# Substitutions in an antibody Fv against a pyruvate dehydrogenase subunit

The surface covered by this antibody is a patch of β-strands and adjoining loops, where exposed hydrophobic side chains lie among polar and charged ones. It belongs to a domain of the dihydrolipoyllysine-residue acetyltransferase component of the pyruvate dehydrogenase complex from Bacillota. All structures and binding effects described here are computed, and none has been measured.

Target sequence: MPKHGLTMREGTVIKWLKKEGEEVKAGEEVVEIFTGKVNIMITAANEGILKKILVNEGCVAEVGTPIGIIEDIN

Starting Fv: VH: QVQLVQSGGEVKKPGASVKVSCKASGYTDDRSLLSWVRQAPGQGLEWMGWILPLNGVTNYEQKFQGRVTMTTDTSTGTAYMELRSLTSDDTAVYYCARAKPVTRGKYSINVMDVWGQGTTVTVSS VL: DIQLTQSPDSLAVSLGERATINCKSSQSLLFELVNDNLLAWYQQKPGQPPKLLIYWASNRASGVPDRFSGSGSGTDFTLTISSLQAEDVAVYYCQQLLSSVSTFGGGTKVDIK

Computed backbone of the complex, before any changes:
Amino acid sequence: MPKHGLTMREGTVIKWLKKEGEEVKAGEEVVEIFTGKVNIMITAANEGILKKILVNEGCVAEVGTPIGIIEDIN
Amino acid sequence: QVQLVQSGGEVKKPGASVKVSCKASGYTDDRSLLSWVRQAPGQGLEWMGWILPLNGVTNYEQKFQGRVTMTTDTSTGTAYMELRSLTSDDTAVYYCARAKPVTRGKYSINVMDVWGQGTTVTVSS
Amino acid sequence: DIQLTQSPDSLAVSLGERATINCKSSQSLLFELVNDNLLAWYQQKPGQPPKLLIYWASNRASGVPDRFSGSGSGTDFTLTISSLQAEDVAVYYCQQLLSSVSTFGGGTKVDIK
């Protein structure tokens, strides 16, 4: 199954709305980040499973940092 | 309902520091920005900065860089703003305000929806 | 820094009449990713802290009467009170939220004529 990384805009991970192992639907909200200016809700591109959280809530990461892995169901 | 209660007014001499507290009642969300805004007598509102209690990240207005420190104590739900090297120009009412994210699409901006009652700081020689 | 200029500095309006307050930004406040503007309005009554009225330039905050409306885009914004009430006597401030360093306008005092 293909895996897709969620990538950070520079800032803080505010909240993961899904847990590791949880199914996600295409367009479903997964994680909220704060860029120092606005909050951004990151959604899943495809149906899959949130396989791993790489950057925990409260942690700061730079642009392009993978913050989580979604494994496609197909 | 969230209420923000601030510490009492203070009189300070030039060169001293002041530390204003802001305590949330019934509110423990460390993911909401807390902003500080001051207002000199007869003047408008002046934004000072914010702190994100979740991780302590701050952002200060340039004129306060080096003189201001914003902190939080999540165990008590209390935020603090310390302003150092006071001058008479720092005489003002100091407000804390909780940000509320308001959404458009996948983006939210942080507006100040709950305000403390204000703390008067008077700097006089 | 983004400068916000409010006009007029003060106005007096008869009860039941329209009050119009302008805010001009030195830079566009348009957030192109959502095609909406990063501007808020606050009301401050004498002896009270400010109160949020409008966000996203035109959205009323919860509990704000519908006689308050915001409009404008880019650099020019307006707060309108369609039928002034006695409790609307206050100073009104615009705030830009485009920059990570926010700023307020200088304020507009509204009184009853």

Numbering is sequential along each chain. Antibody residues are marked heavy or light, and the others belong to the target.

At the start, the first two heavy-chain complementarity-determining regions (CDRs) cover target Thr12, Ile14, Phe34, Gly36, Glu57 and Gly58. CDR-H3 runs along the strand from Asn39 to Met41. Each mutant is made from the best design so far and compared with it.

## Heavy Arg31Lys

Heavy Arg31, in CDR-H1, rests against Ile14, hydrogen-bonds to its backbone and forms a salt bridge with Glu57. The Arg31Lys mutant looks like a worse binder than the starting design in the prediction, and is dropped.

Lysine holds no steady contact, the pose shifts, and heavy Lys106 loses its packing against Ile40 and Met41. Positive charge alone seems insufficient, perhaps because arginine's broad guanidinium group can bridge partners that a single amine cannot.

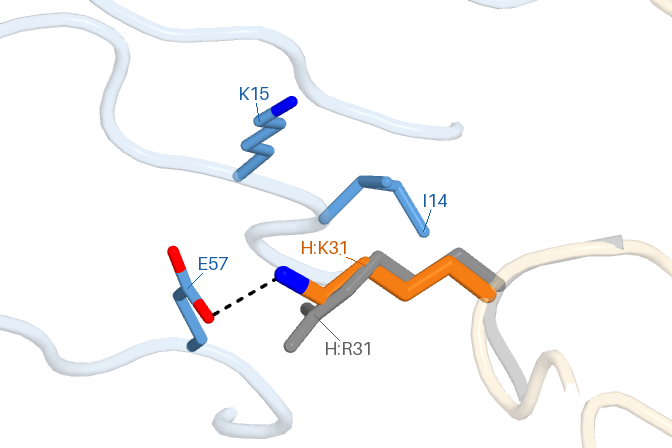
Heavy Arg31Lys with target Ile14, Lys15 and Glu57; in the close-ups, the old side chain is gray, the new one orange and target residues blue. Here and below, any dashes link polar atoms that lie close in one sampled model; the text goes by what most predictions agree on, which may be fewer bonds.

## Light Phe31Tyr

Light Phe31, in CDR-L1, has no lasting contact with the target. After Phe31Tyr, the modelled interface is plausibly more stable, and this mutant becomes the best design so far.

The tyrosine lies against Val38, while heavy Trp50 loses contact with Gly36 and heavy Lys106 with Ile40. Covering an exposed valine with an aromatic ring may account for the gain. No hydrogen bond from the added hydroxyl to the target appears.

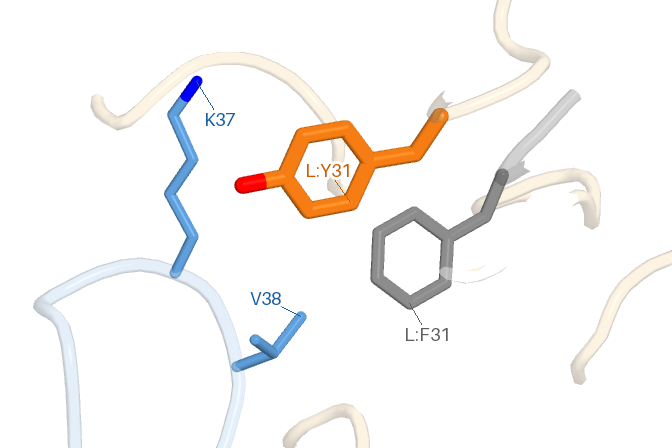
Light Phe31Tyr with target Lys37 and Val38.

## Heavy Ser108Thr

Heavy Ser108, in CDR-H3, pairs with Asn39 through a backbone hydrogen bond. As far as predicted binding goes, Ser108Thr is strongly detrimental, so serine stays.

Threonine keeps the bond and adds packing against Asn39, but heavy Leu52 loses Ile14. These changes hardly explain so large a penalty. Possibly the branched side chain fits poorly where loop and strand meet.

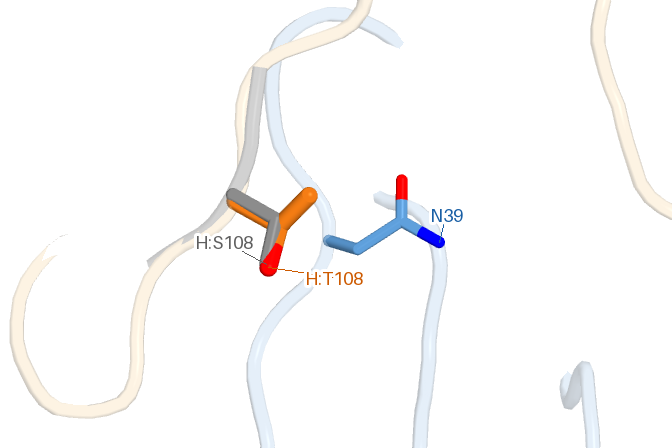
Heavy Ser108Thr with target Asn39.

## Heavy Arg31Glu

In the best design so far, heavy Arg31 lies against Ile14 and Lys15. The calculation suggests that Arg31Glu is highly unfavorable to binding, and arginine is retained.

The mutant cannot be placed reliably on the target. Glutamate would bring negative charge near Glu32 and Glu57, so repulsion may compound the loss of arginine's shape and reach.

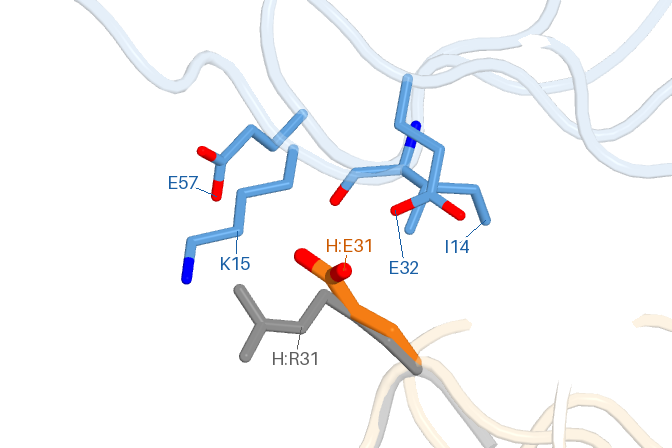
Heavy Arg31Glu, laid onto the earlier pose, with target Ile14, Lys15, Glu32 and Glu57.

## Heavy Leu54Met

Heavy Leu54, in CDR-H2, touches Ile14 and Gly58. Leu54Met is likely a wash for predicted affinity and is not carried forward.

Methionine preserves those contacts and reaches Glu57, while heavy Asn55 no longer sits against Gly58. Either hydrophobic side chain appears able to cover this spot.

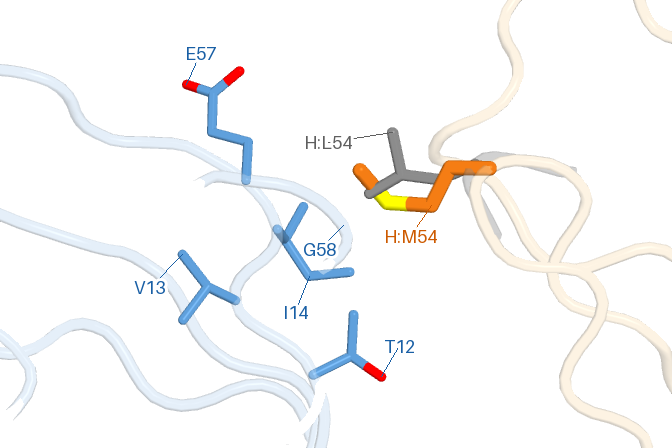
Heavy Leu54Met with target Thr12, Val13, Ile14, Glu57 and Gly58.

## Light Leu38Gly

Light Leu38, in CDR-L1, only grazes target Val38. The Leu38Gly mutant is expected to lose a great deal of affinity and is set aside.

No dependable binding arrangement emerges. So faint a contact is unlikely to explain the loss, which suggests that the leucine supports the antibody's own loops.

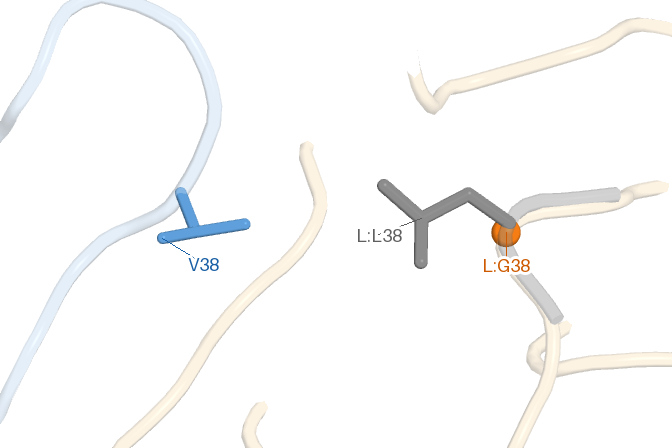
Light Leu38Gly, laid onto the earlier pose, with target Val38.

## Heavy Pro101Thr

Heavy Pro101, in CDR-H3, makes no consistent contact with the target. The Pro101Thr mutant looks like a better binder in the model and becomes the best design so far.

Threonine merely brushes Asn39, but heavy Trp50 regains Gly36, and the backbone of light Leu98 now hydrogen-bonds to Lys37. The benefit is probably indirect: removing proline's ring may let CDR-H3 and its neighbors settle more closely against the target.

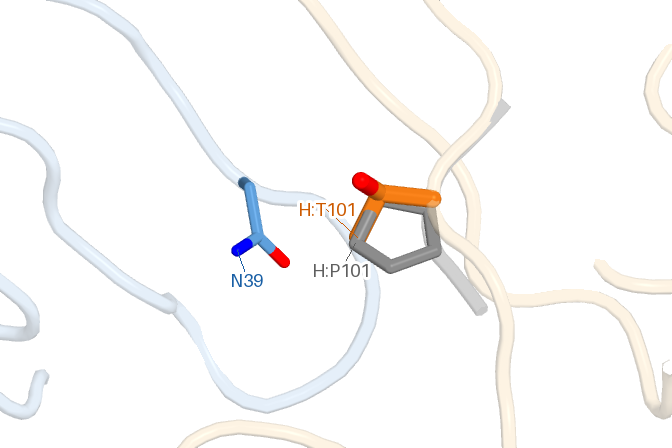
Heavy Pro101Thr with target Asn39, the old binder laid onto the new pose.

## Heavy Asn110Leu

Heavy Asn110, in CDR-H3, hydrogen-bonds to Asn39. The computed interface after Asn110Leu is plausibly far less stable, and asparagine is kept.

The model finds no convincing position for this mutant on the target. Leucine is similar in size, but its side chain cannot hydrogen-bond, so it would probably leave Asn39 covered and without a polar partner.

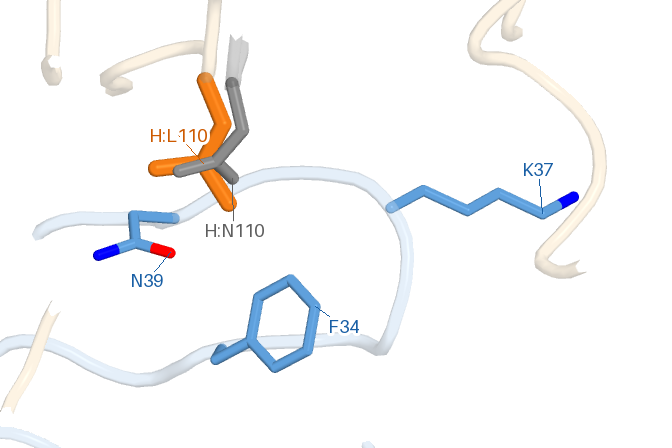
Heavy Asn110Leu with target Phe34, Lys37 and Asn39.

## Light Leu98Phe

Light Leu98, in CDR-L3, hydrogen-bonds to Lys37 through its backbone. For binding, Leu98Phe is predicted to be neutral, and it is not adopted.

Phenylalanine makes the same bond. A main-chain interaction can survive a change of side chain, and the ring apparently adds nothing useful.

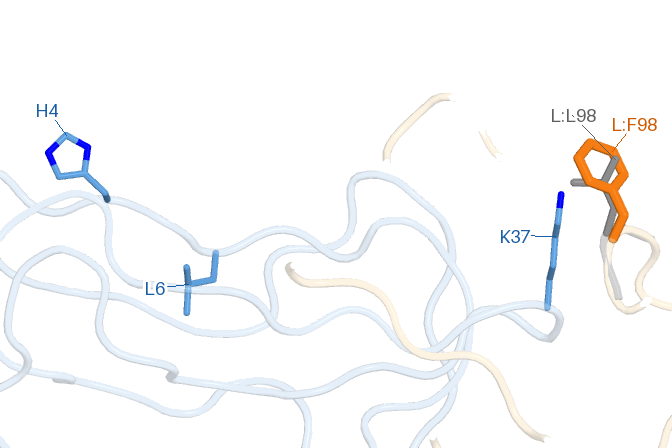
Light Leu98Phe with target His4, Leu6 and Lys37.

## Heavy Ile109Phe

Heavy Ile109, in CDR-H3, makes only glancing contact with Val38. In the calculation, Ile109Phe seems very unfavorable to binding, so isoleucine remains.

The placement of the antibody becomes uncertain. Position 109 lies between the residues that bond to Asn39, and a bulky ring here could distort that stretch of the loop.

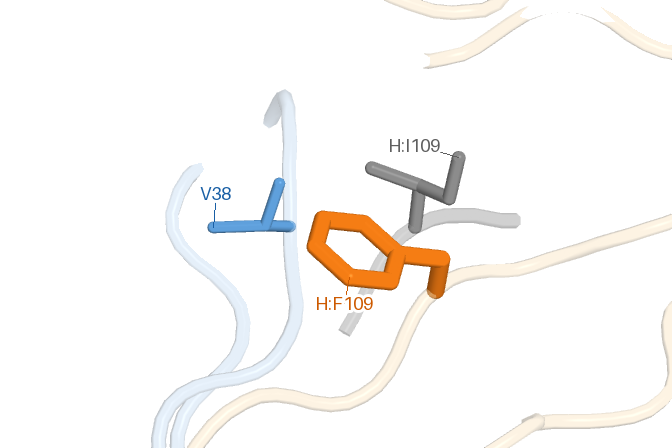
Heavy Ile109Phe with target Val38.

## Heavy Lys106Leu/light Leu33Glu

Heavy Lys106, in CDR-H3, lies against Met41 and shares a backbone hydrogen bond with it. Light Leu33, in CDR-L1, has no steady target contact. The pair is likely an improvement in predicted binding, and both substitutions enter the best design so far.

Heavy Leu106 keeps the Met41 interactions and also reaches Thr43. Light Glu33 stays clear of the target, and light Leu98 loses its bond to Lys37. Leucine may suit the nonpolar surface around Met41, but neither substitution is tested alone, so the credit cannot be assigned.

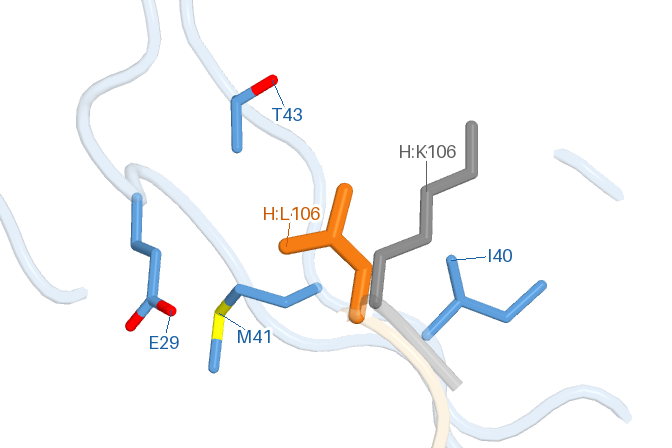
Heavy Lys106Leu with target Glu29, Ile40, Met41 and Thr43.

## Light Leu38Ala

Light Leu38 now has no persistent contact with the target. The Leu38Ala mutant is predicted to lose much affinity and is discarded.

Alanine makes no steady contact either, yet the antibody adopts a different pose. Together with the glycine result, this suggests that leucine's bulk helps shape the binding site from within.

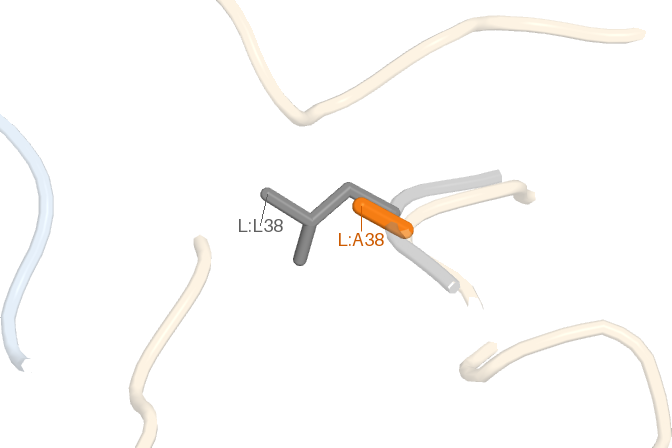
Light Leu38Ala, with the old binder laid onto the new pose and no target residue close enough to draw.

## Light Leu98Asp

At this stage, light Leu98 only skims Lys37. In the model, the Leu98Asp mutant looks like neither a better nor a worse binder, and leucine stays.

Aspartate forms a backbone hydrogen bond and a salt bridge with Lys37, which light Tyr31 now touches too. The cost of stripping water from the charged groups may cancel what their pairing gains.

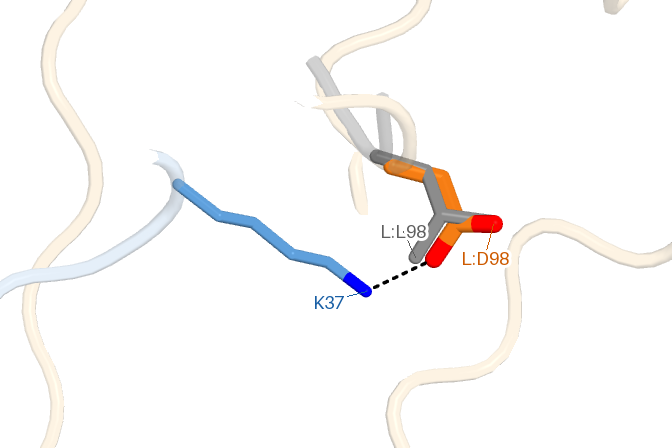
Light Leu98Asp with target Lys37.

## Heavy Asp30Thr

Heavy Asp30, in CDR-H1, does not steadily engage the target. The predicted interface after Asp30Thr is plausibly as stable as before, and the substitution is left out.

Threonine does not engage it either. Although next to heavy Arg31, this position seems to tolerate losing its charge.

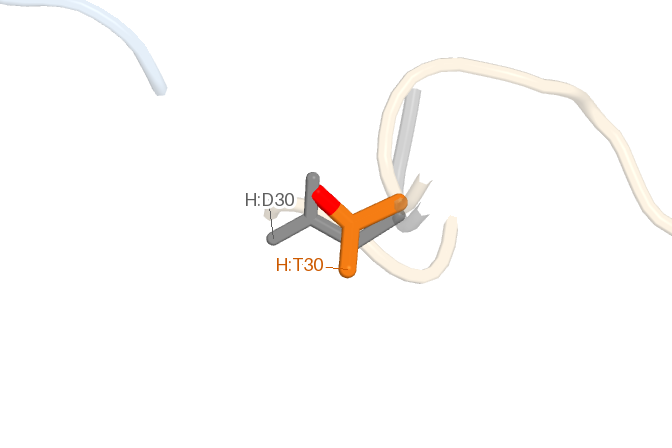
Heavy Asp30Thr, with no target residue close enough to draw.

## Light Tyr31Phe/Asn59Thr

Light Tyr31 rests on Val38, whereas light Asn59, in CDR-L2, makes no regular contact. As far as computed binding goes, the pair is neutral, and neither substitution is kept.

Phenylalanine now also touches Val38, and threonine remains off the target. Unless the substitutions offset each other, the hydroxyl is dispensable in this background. The earlier gain from tyrosine may have come from positioning the ring.

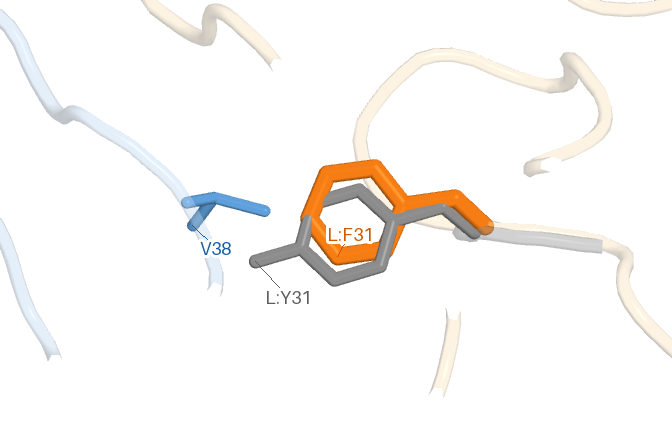
Light Tyr31Phe with target Val38.

## Light Ser102Leu

Light Ser102, in CDR-L3, has no stable target contact. Ser102Leu seems inconsequential for predicted binding and is not retained.

Leucine finds no partner on the target. Light Ser100 comes to touch Lys37, apparently with little effect.

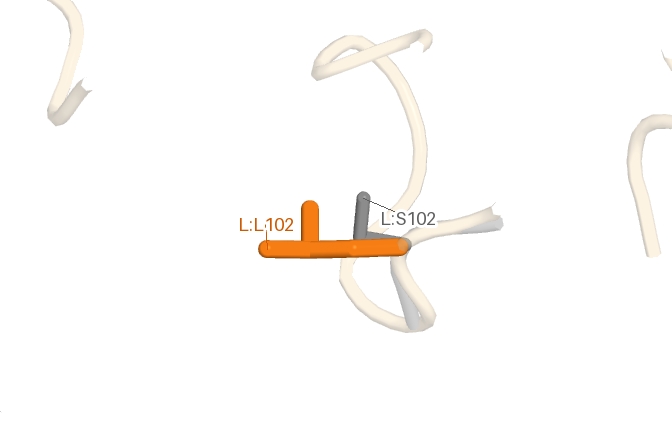
Light Ser102Leu, with no target residue close enough to draw.

## The resulting design

The best design overall carries heavy Pro101Thr/Lys106Leu and light Phe31Tyr/Leu33Glu. It is predicted to bind far better than the starting Fv, with a confidently modelled interface.

Final Fv: VH: QVQLVQSGGEVKKPGASVKVSCKASGYTDDRSLLSWVRQAPGQGLEWMGWILPLNGVTNYEQKFQGRVTMTTDTSTGTAYMELRSLTSDDTAVYYCARAKTVTRGLYSINVMDVWGQGTTVTVSS VL: DIQLTQSPDSLAVSLGERATINCKSSQSLLYEEVNDNLLAWYQQKPGQPPKLLIYWASNRASGVPDRFSGSGSGTDFTLTISSLQAEDVAVYYCQQLLSSVSTFGGGTKVDIK

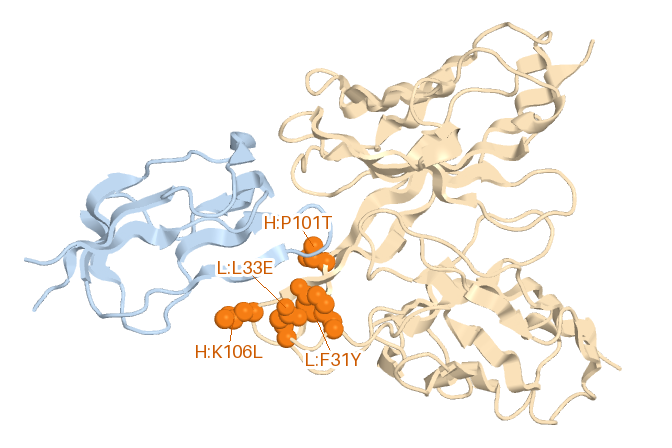
The whole final complex, with the target pale blue, the binder pale orange and the side chains that differ from the start as orange spheres.

## What this target wants from a binder

Around Ile14 and Glu57, the predictions favor arginine at heavy 31 over either lysine or glutamate. Nearby, heavy 54 accepts leucine or methionine. Heavy Leu33, Trp50 and Leu52 give hydrophobic cover to Phe34, Gly36, Thr12 and Ile14, and heavy Asn55 hydrogen-bonds to Thr12 and Gly58, although these four residues are never varied.

Along Asn39 to Thr43, the predictions favor backbone pairing from heavy 106 and 108, with heavy Tyr107 against Ile40. They prefer a small serine at heavy 108, a hydrogen-bonding asparagine at heavy 110 and threonine over proline at heavy 101. Leucine at heavy 106 is favored in combination with light Glu33. An aromatic ring at light 31 covers Val38.

The models argue against threonine at heavy 108, phenylalanine at heavy 109, leucine at heavy 110 and trimming light Leu38, even though that residue scarcely meets the target. Added contacts with Lys37 bring no clear predicted gain by themselves. Above all, the predictions favor preserving heavy Arg31 and the close fit of CDR-H3 against the Asn39 strand.